# Side-chain replacements in a minibinder against thiamine-phosphate pyrophosphorylase

Target, Spirochaetaceae thiamine-phosphate pyrophosphorylase or one domain of it: MSEKVHYEDNLFYLHTEISNIQNGLKLSIDSEFFASRIINQIFAIDAILNRHYLLLKENPYLIRRNDFLFSIQKLKTKLSKLIETVEEKKSFFSEKDTERFPELKRKMAAHLMDVQKIRKEISEKLESSSEDSSSLSSSEYELLMQSSEE

Starting minibinder, 68 residues: SYTYMSARGFIFFMRNKGVEQAKAVLVNMFDDDEEELAKRIFDELLDYYRKNGPDLKKLMEIIRKHMQ

Co-folded model of the target and the binder:
Amino acid sequence: MSEKVHYEDNLFYLHTEISNIQNGLKLSIDSEFFASRIINQIFAIDAILNRHYLLLKENPYLIRRNDFLFSIQKLKTKLSKLIETVEEKKSFFSEKDTERFPELKRKMAAHLMDVQKIRKEISEKLESSSEDSSSLSSSEYELLMQSSEE
Amino acid sequence: SYTYMSARGFIFFMRNKGVEQAKAVLVNMFDDDEEELAKRIFDELLDYYRKNGPDLKKLMEIIRKHMQ
Repeated sequence: MSEKVHYEDNLFYLHTEISNIQNGLKLSIDSEFFASRIINQIFAIDAILNRHYLLLKENPYLIRRNDFLFSIQKLKTKLSKLIETVEEKKSFFSEKDTERFPELKRKMAAHLMDVQKIRKEISEKLESSSEDSSSLSSSEYELLMQSSEE
Repeated sequence: SYTYMSARGFIFFMRNKGVEQAKAVLVNMFDDDEEELAKRIFDELLDYYRKNGPDLKKLMEIIRKHMQ
């Protein structure tokens, strides 16, 4: 049936992870072990987002593709803001902790531009049709698969 | 509109977390300048969910009403 249900859950896990890191940073826990873990988590989240993005690029007819691309865009934006917060907390994060962030930020910016381009192409196609003929909701998709009719 | 993902996210968080954490994560899915709106949306979704369960279409309708 649909890999999309599993796919969506992974995006929700990433929102959870970012929220947990943000809350931890607000509590200002002073630990070198904690700092290294946060840096690793940031890189891991970006890697997972990039994998999800590539899957969406390879599946141009995926139902809800624009919604998933928008979710990736929001997650990358939230991760970018988290990186800024980490860079601001110099008492907890050394220059060595954050030395890889300039390259990461450049790659993230390029990926965001690519995501925005694809989302713009989808939006322009929807505007020209002005109807929801090629895009199905999750419940419409399930109904279509069950009835074997368009 | 981010209506579908927000409604699906709400159901996912309510099934996997306590109410307070579910609220925090759902609010985090919205832009930083939408925090008050996101909290109001969560409270309405929670009220509906407790009375009626995870009706995705209705939850989306509640969100859509706020997002205009």

All structures and outcomes here were computed, and none was measured in an experiment.

## The site

The binder lay across a mostly helical surface. Its M5, R8, F12, F13 and M29 gathered around the aromatic ring of target F12. Charged residues flanked this cluster: binder R8 paired with target E8, while binder D31 and D32 met a patch of target lysines, K74, K78 and K81.

Each step began from the best design so far, called the parent. All replacements were in the binder.

## Step 1: M29→N

Set against the parent, the M29→N variant was predicted to bind far worse. From helix 2, methionine had rested against target F12 and H15, whereas the variant could not be placed reliably. Shorter, polar asparagine was probably a poor partner for those rings.

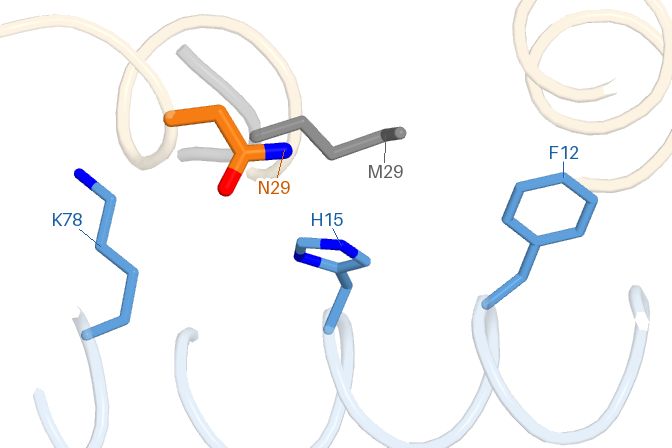
M29→N overlaid on the parent's pose near target F12, H15 and K78, with the old side chain gray, the new one orange and target residues blue. These views use one predicted model apiece and draw its polar contacts as dashes; a bond that most other predictions lack is treated as absent in the text.

## Step 2: F13→I

The model indicated that F13→I greatly weakened the interface. This helix 1 side chain switched from target F12 to target Y13. Binder N28 gained contacts with target H15 and K78, but binder K17 lost target T16, and binder V25 lost target H15. Branched isoleucine apparently could not substitute for contact between two rings.

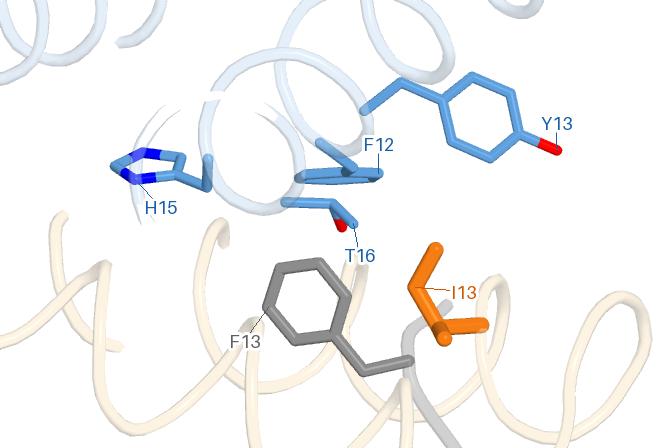
F13→I beside target F12, Y13, H15 and T16.

## Step 3: Y2→F

With Y2→F, the modelled complex appeared far less stable than the parent's. This loop tyrosine had lain against target F70, S71 and K74 and hydrogen-bonded to S71. The variant had no dependable pose, but since only the hydroxyl was removed, that group seemed to matter.

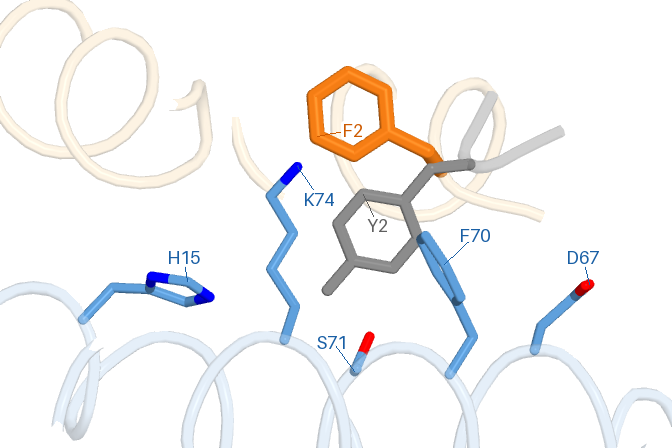
Y2→F beside target F70, S71 and K74.

## Step 4: D31→R

The D31→R variant fell far below the parent in predicted binding. The loop aspartate had formed a salt bridge with target K74. Arginine left the binder's placement uncertain, plausibly because the lysine patch repelled its positive charge.

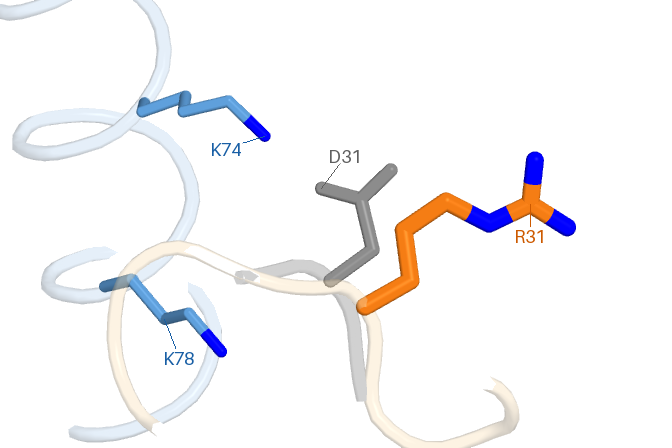
D31→R overlaid on the parent's pose near target K74 and K78.

## Step 5: M5→F, K17→N and V25→I

Together, M5→F, K17→N and V25→I sharply weakened the computed interface. Binder M5 had nestled among target F12, D67, F68 and S71, binder K17 against target T16, and binder V25 against target H15 and T16. No reliable pose emerged, and this step could not separate the three effects.

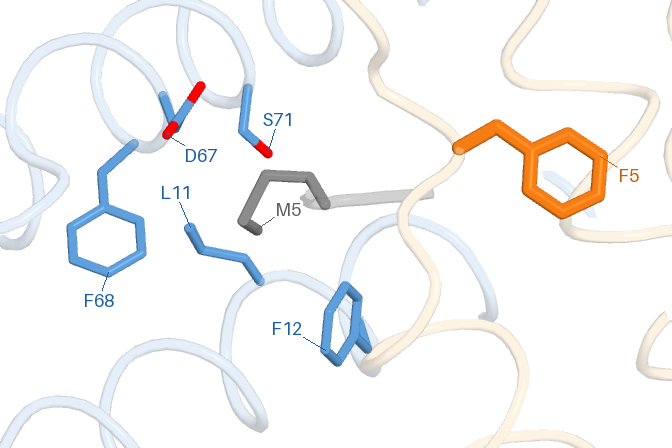
M5→F overlaid on the parent's pose near target F12, D67, F68 and S71.

## Step 6: L56→E

Carrying L56→E, the complex was predicted to be much less stable. This helix 4 leucine had only grazed target S138, so its contacts did not explain why the variant lacked a convincing pose. Adding a charge may have disturbed the binder's own fold.

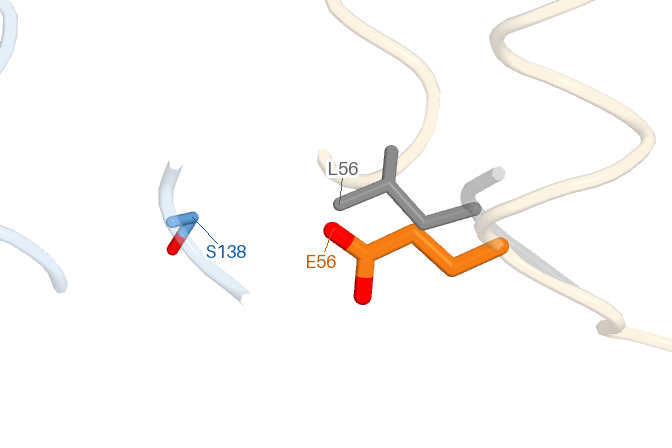
L56→E overlaid on the parent's pose near target S138.

## Step 7: Y2→F, Q21→E and L56→R

Predicted binding with Y2→F, Q21→E and L56→R was far inferior to the parent's. The new contacts were uncertain. Binder Q21 had only brushed target T16 and N20, and binder L56 was similarly peripheral. Removing the binder's Y2 hydroxyl had been costly alone and might have sufficed here.

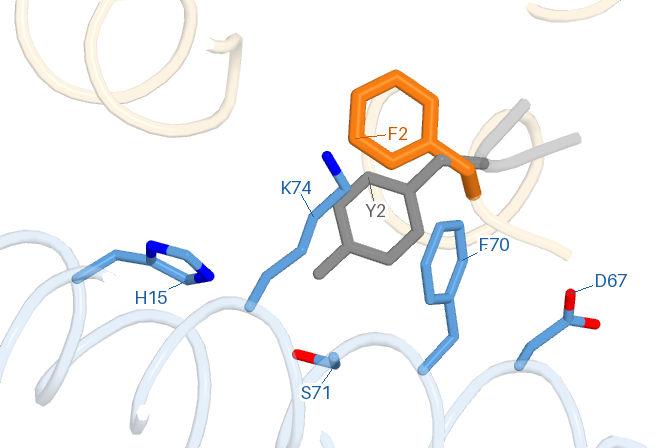
Y2→F overlaid on the parent's pose near target F70, S71 and K74.

## Step 8: Y4→L, F13→R and F30→L

In the model, Y4→L, F13→R and F30→L severely weakened the interface. Binder Y4 had hydrogen-bonded to target E8 and leaned on target R64, binder F13 had met target F12, and binder F30 had made a backbone hydrogen bond with target K78. With three rings removed and no trustworthy pose, no single replacement could be blamed.

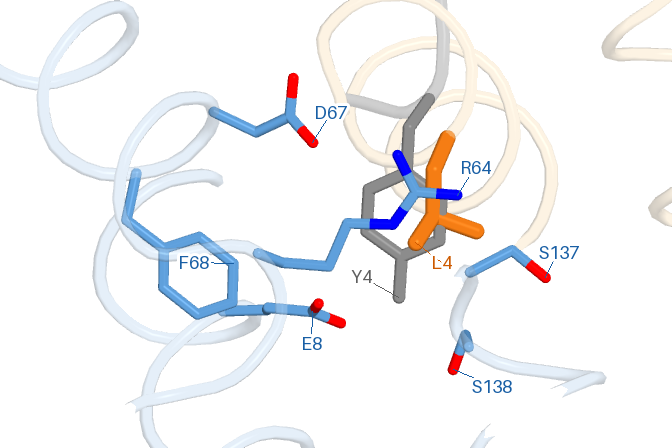
Y4→L overlaid on the parent's pose near target E8, R64 and D67.

## Step 9: Y4→K

The computed complex looked far less stable with Y4→K. Lysine could in principle have paired with target E8, yet no clear binding arrangement emerged. It probably lacked the flat surface that tyrosine had offered target E8 and R64, and the latter may have repelled it.

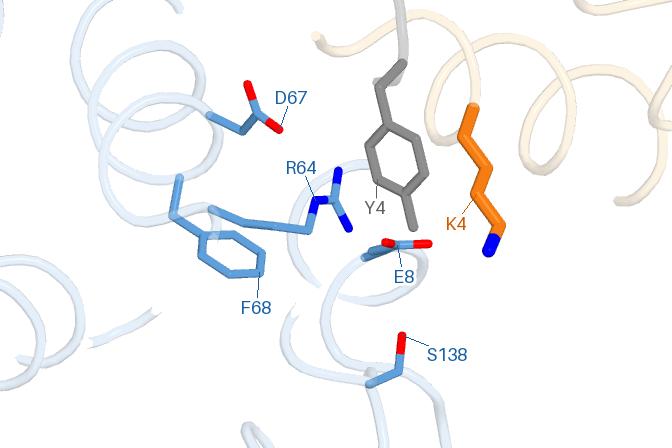
Y4→K beside target E8, R64 and D67.

## Step 10: V25→I, Y48→F and K65→R

The variant with V25→I, Y48→F and K65→R was predicted to bind better, and it became the parent. Binder I25, on helix 2, kept contact with target H15 and T16, perhaps fitting more snugly with its extra carbon. Binder positions 48 and 65 had no lasting target contact before or after.

Elsewhere, target D67 gained a backbone hydrogen bond with binder S1 and contact with binder Y4, while binder K17 lost target T16 and binder M29 lost target F12. No replacement could be credited alone, though V25→I now seemed an unlikely cause of the loss in step 5.

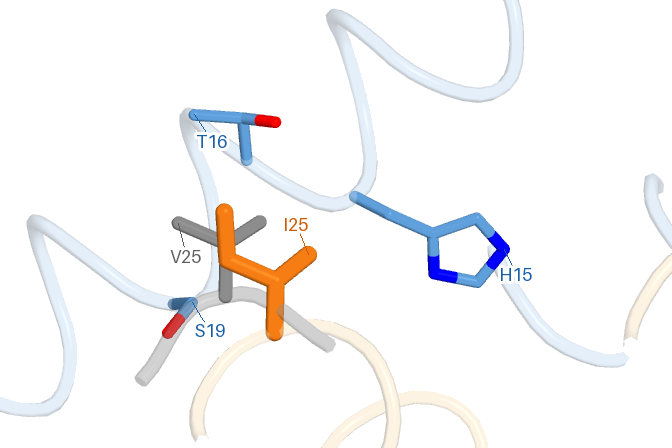
V25→I beside target H15, T16 and S19.

## Step 11: S1→W, D31→W and M60→H

The model gave a much weaker interface for S1→W, D31→W and M60→H. Binder S1 had bonded with target D67 and binder D31 with target K74, while binder M60 had no steady target partner. The variant's placement was unresolved. The lost charge and added bulk were plausible causes, but neither was isolated.

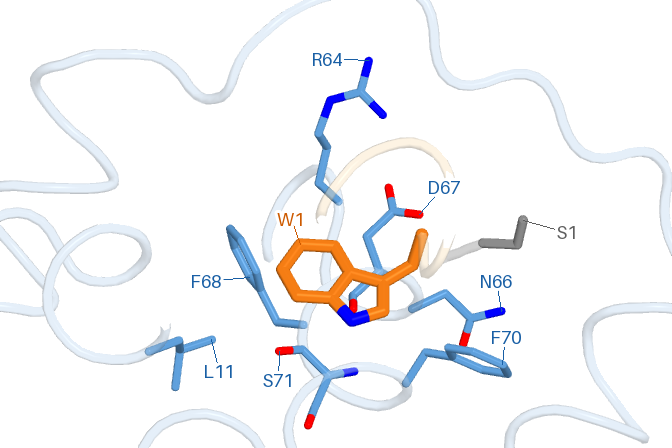
S1→W overlaid on the parent's pose near target R64, D67 and F70.

## Step 12: Y4→R

With Y4→R, the predicted complex was far less stable. Tyrosine had contacted target E8, R64 and D67, whereas arginine yielded no credible pose. As with lysine, a positive charge apparently could not replace tyrosine, even beside two acidic residues.

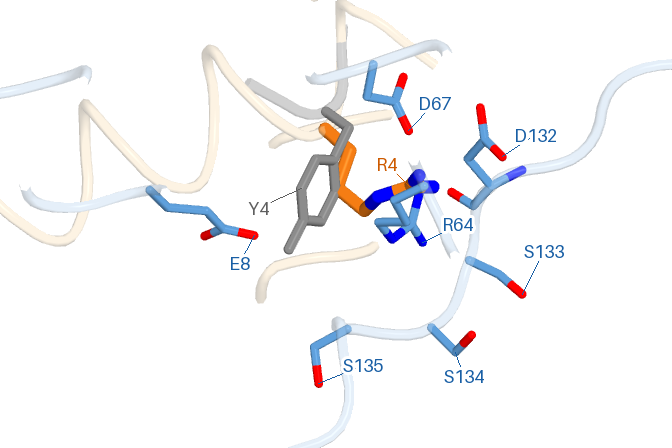
Y4→R overlaid on the parent's pose near target E8, R64 and D67.

## Step 13: M5→F

On its own, M5→F gave far poorer predicted binding than the parent. This helix 1 methionine had fitted among target E8, F12, D67, F68 and S71. The variant could not be positioned with confidence, suggesting that a rigid ring did not suit the space a flexible chain had filled.

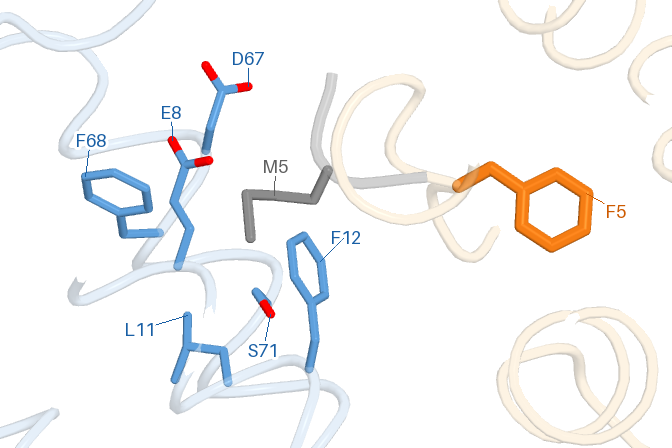
M5→F overlaid on the parent's pose near target E8, F12, D67, F68 and S71.

## Step 14: Y4→S

Y4→S greatly weakened the modelled interface. No dependable contacts could be assigned. Serine retained a hydroxyl, but was probably too short to reproduce tyrosine's bond to target E8 or cover target R64 and D67.

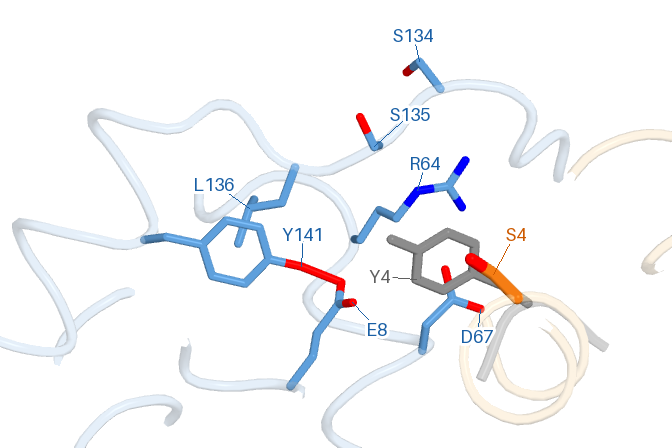
Y4→S overlaid on the parent's pose near target E8, R64 and D67.

## Step 15: M5→K

Carrying M5→K, the complex appeared much less stable in the prediction, and its geometry was uncertain. Lysine resembled methionine in flexibility, but burying its charge beside target F12 and F68 was likely costly.

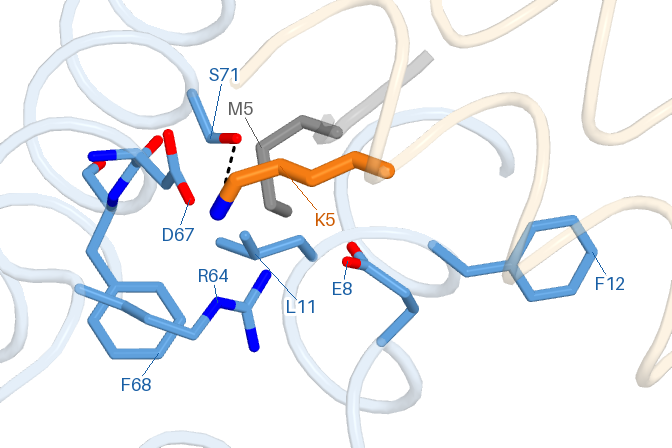
M5→K beside target F12, D67, F68 and S71.

## Step 16: F13→L

Compared with the parent, the F13→L variant was expected to bind far worse. Leucine lost the contact with target F12 and only skimmed target T16, although binder M29 regained target F12. As with isoleucine, a hydrophobic side chain without a ring seemed insufficient.

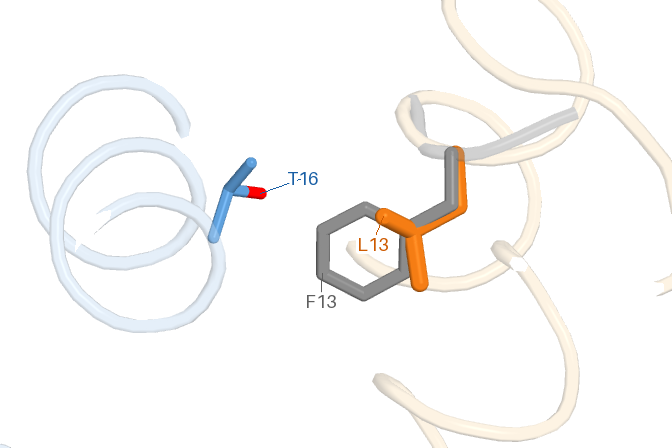
F13→L near target T16, with the parent overlaid on the new pose.

## Step 17: Y4→F

According to the model, Y4→F weakened the interface severely. The ring still lay against target R64 and D67, but both the hydrogen bond and the packing with target E8 disappeared. Taken with the serine result, this suggested that the position needed ring and hydroxyl together.

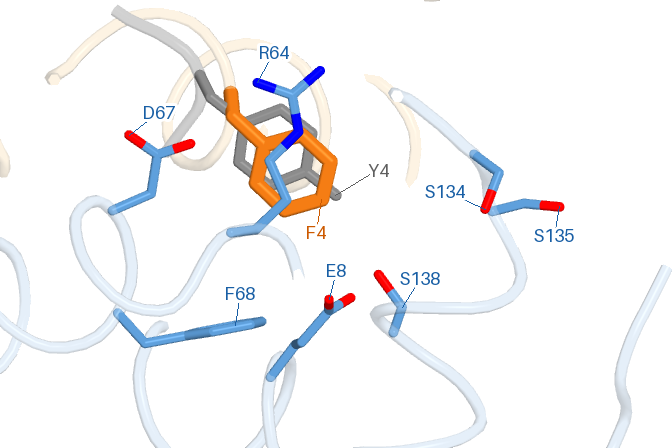
Y4→F beside target E8, R64 and D67.

## Step 18: L26→F

With L26→F, the modelled complex appeared more stable, and this variant became the parent. Neither side chain at this helix 2 position held a steady target contact, so contacts did not explain the gain. The larger ring may have firmed up the binder's own packing.

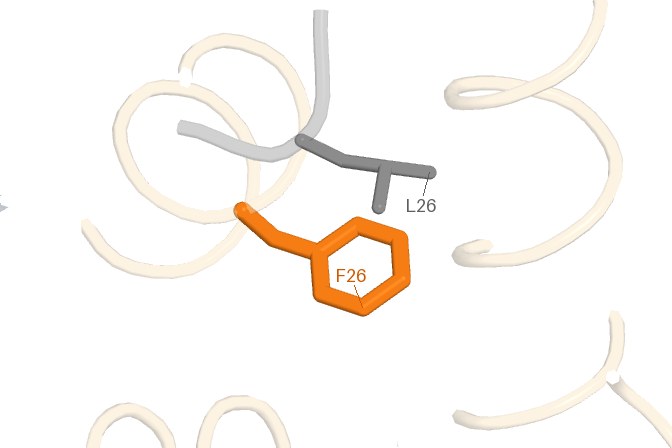
L26→F, with no target residue near enough to draw.

## Step 19: Q21→L

Predicted binding of the Q21→L variant was about the same as the parent's, so the parent was kept. Both side chains made only glancing contact with target N20 from helix 2, consistent with a tolerant position at the rim.

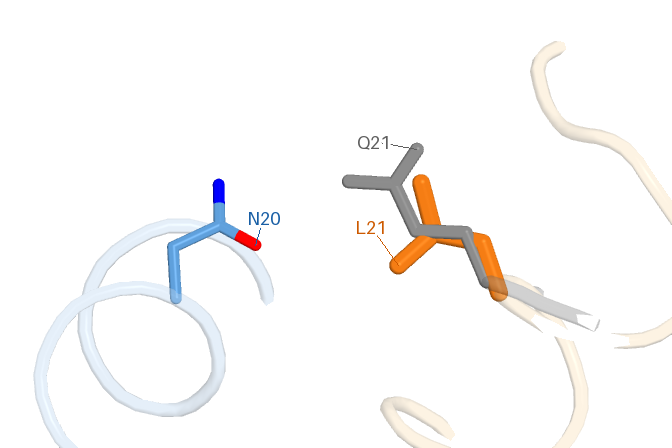
Q21→L beside target N20.

## The resulting design

The best design came from step 18 and carried V25→I, L26→F, Y48→F and K65→R. It was predicted to bind far better than the starting design, with a confidently modelled interface.

Final sequence: SYTYMSARGFIFFMRNKGVEQAKAIFVNMFDDDEEELAKRIFDELLDFYRKNGPDLKKLMEIIRRHMQ

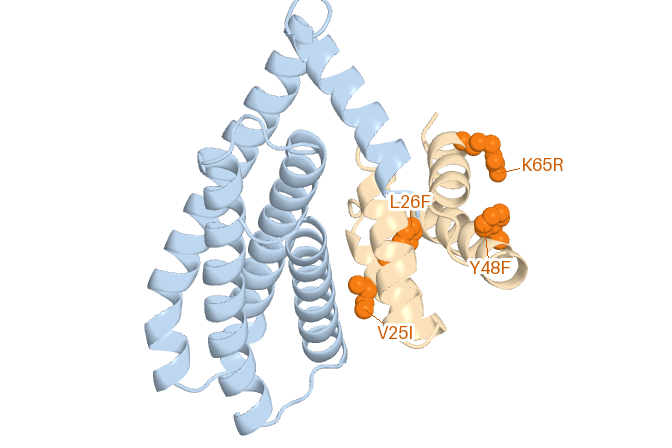
The final complex, with the target pale blue, the binder pale orange and side chains that differ from the start as orange spheres.

## What this target wanted from a binder

The predictions favored a hydrophobic cluster around target F12, built from flexible, uncharged M5 and aromatic F12 and F13 on the binder. Beside it, they favored binder Y4, with its ring against target R64 and D67 and its hydroxyl available to target E8, which also paired with binder R8. Tyrosine was preferred at binder position 2, against target F70 and K74, although its initial bond to target S71 was absent from the final model.

Further along, the favored design placed nonpolar binder I25 and M29 against target H15. Binder N28 hydrogen-bonded to target Q22, binder N28 and F30 made backbone bonds with target K78, and acidic binder D31 and D32 matched target K74, K78 and K81. Binder R8, F12, N28 and D32 were never varied, so their support came from contacts alone.

Within the binder, the predictions argued against removing the hydroxyl at position 2 or 4, losing the ring at 4 or 13, putting a ring or positive charge at 5, using asparagine at 29, reversing the charge at 31, or adding charge at 56. They favored keeping these residues while making conservative replacements around them.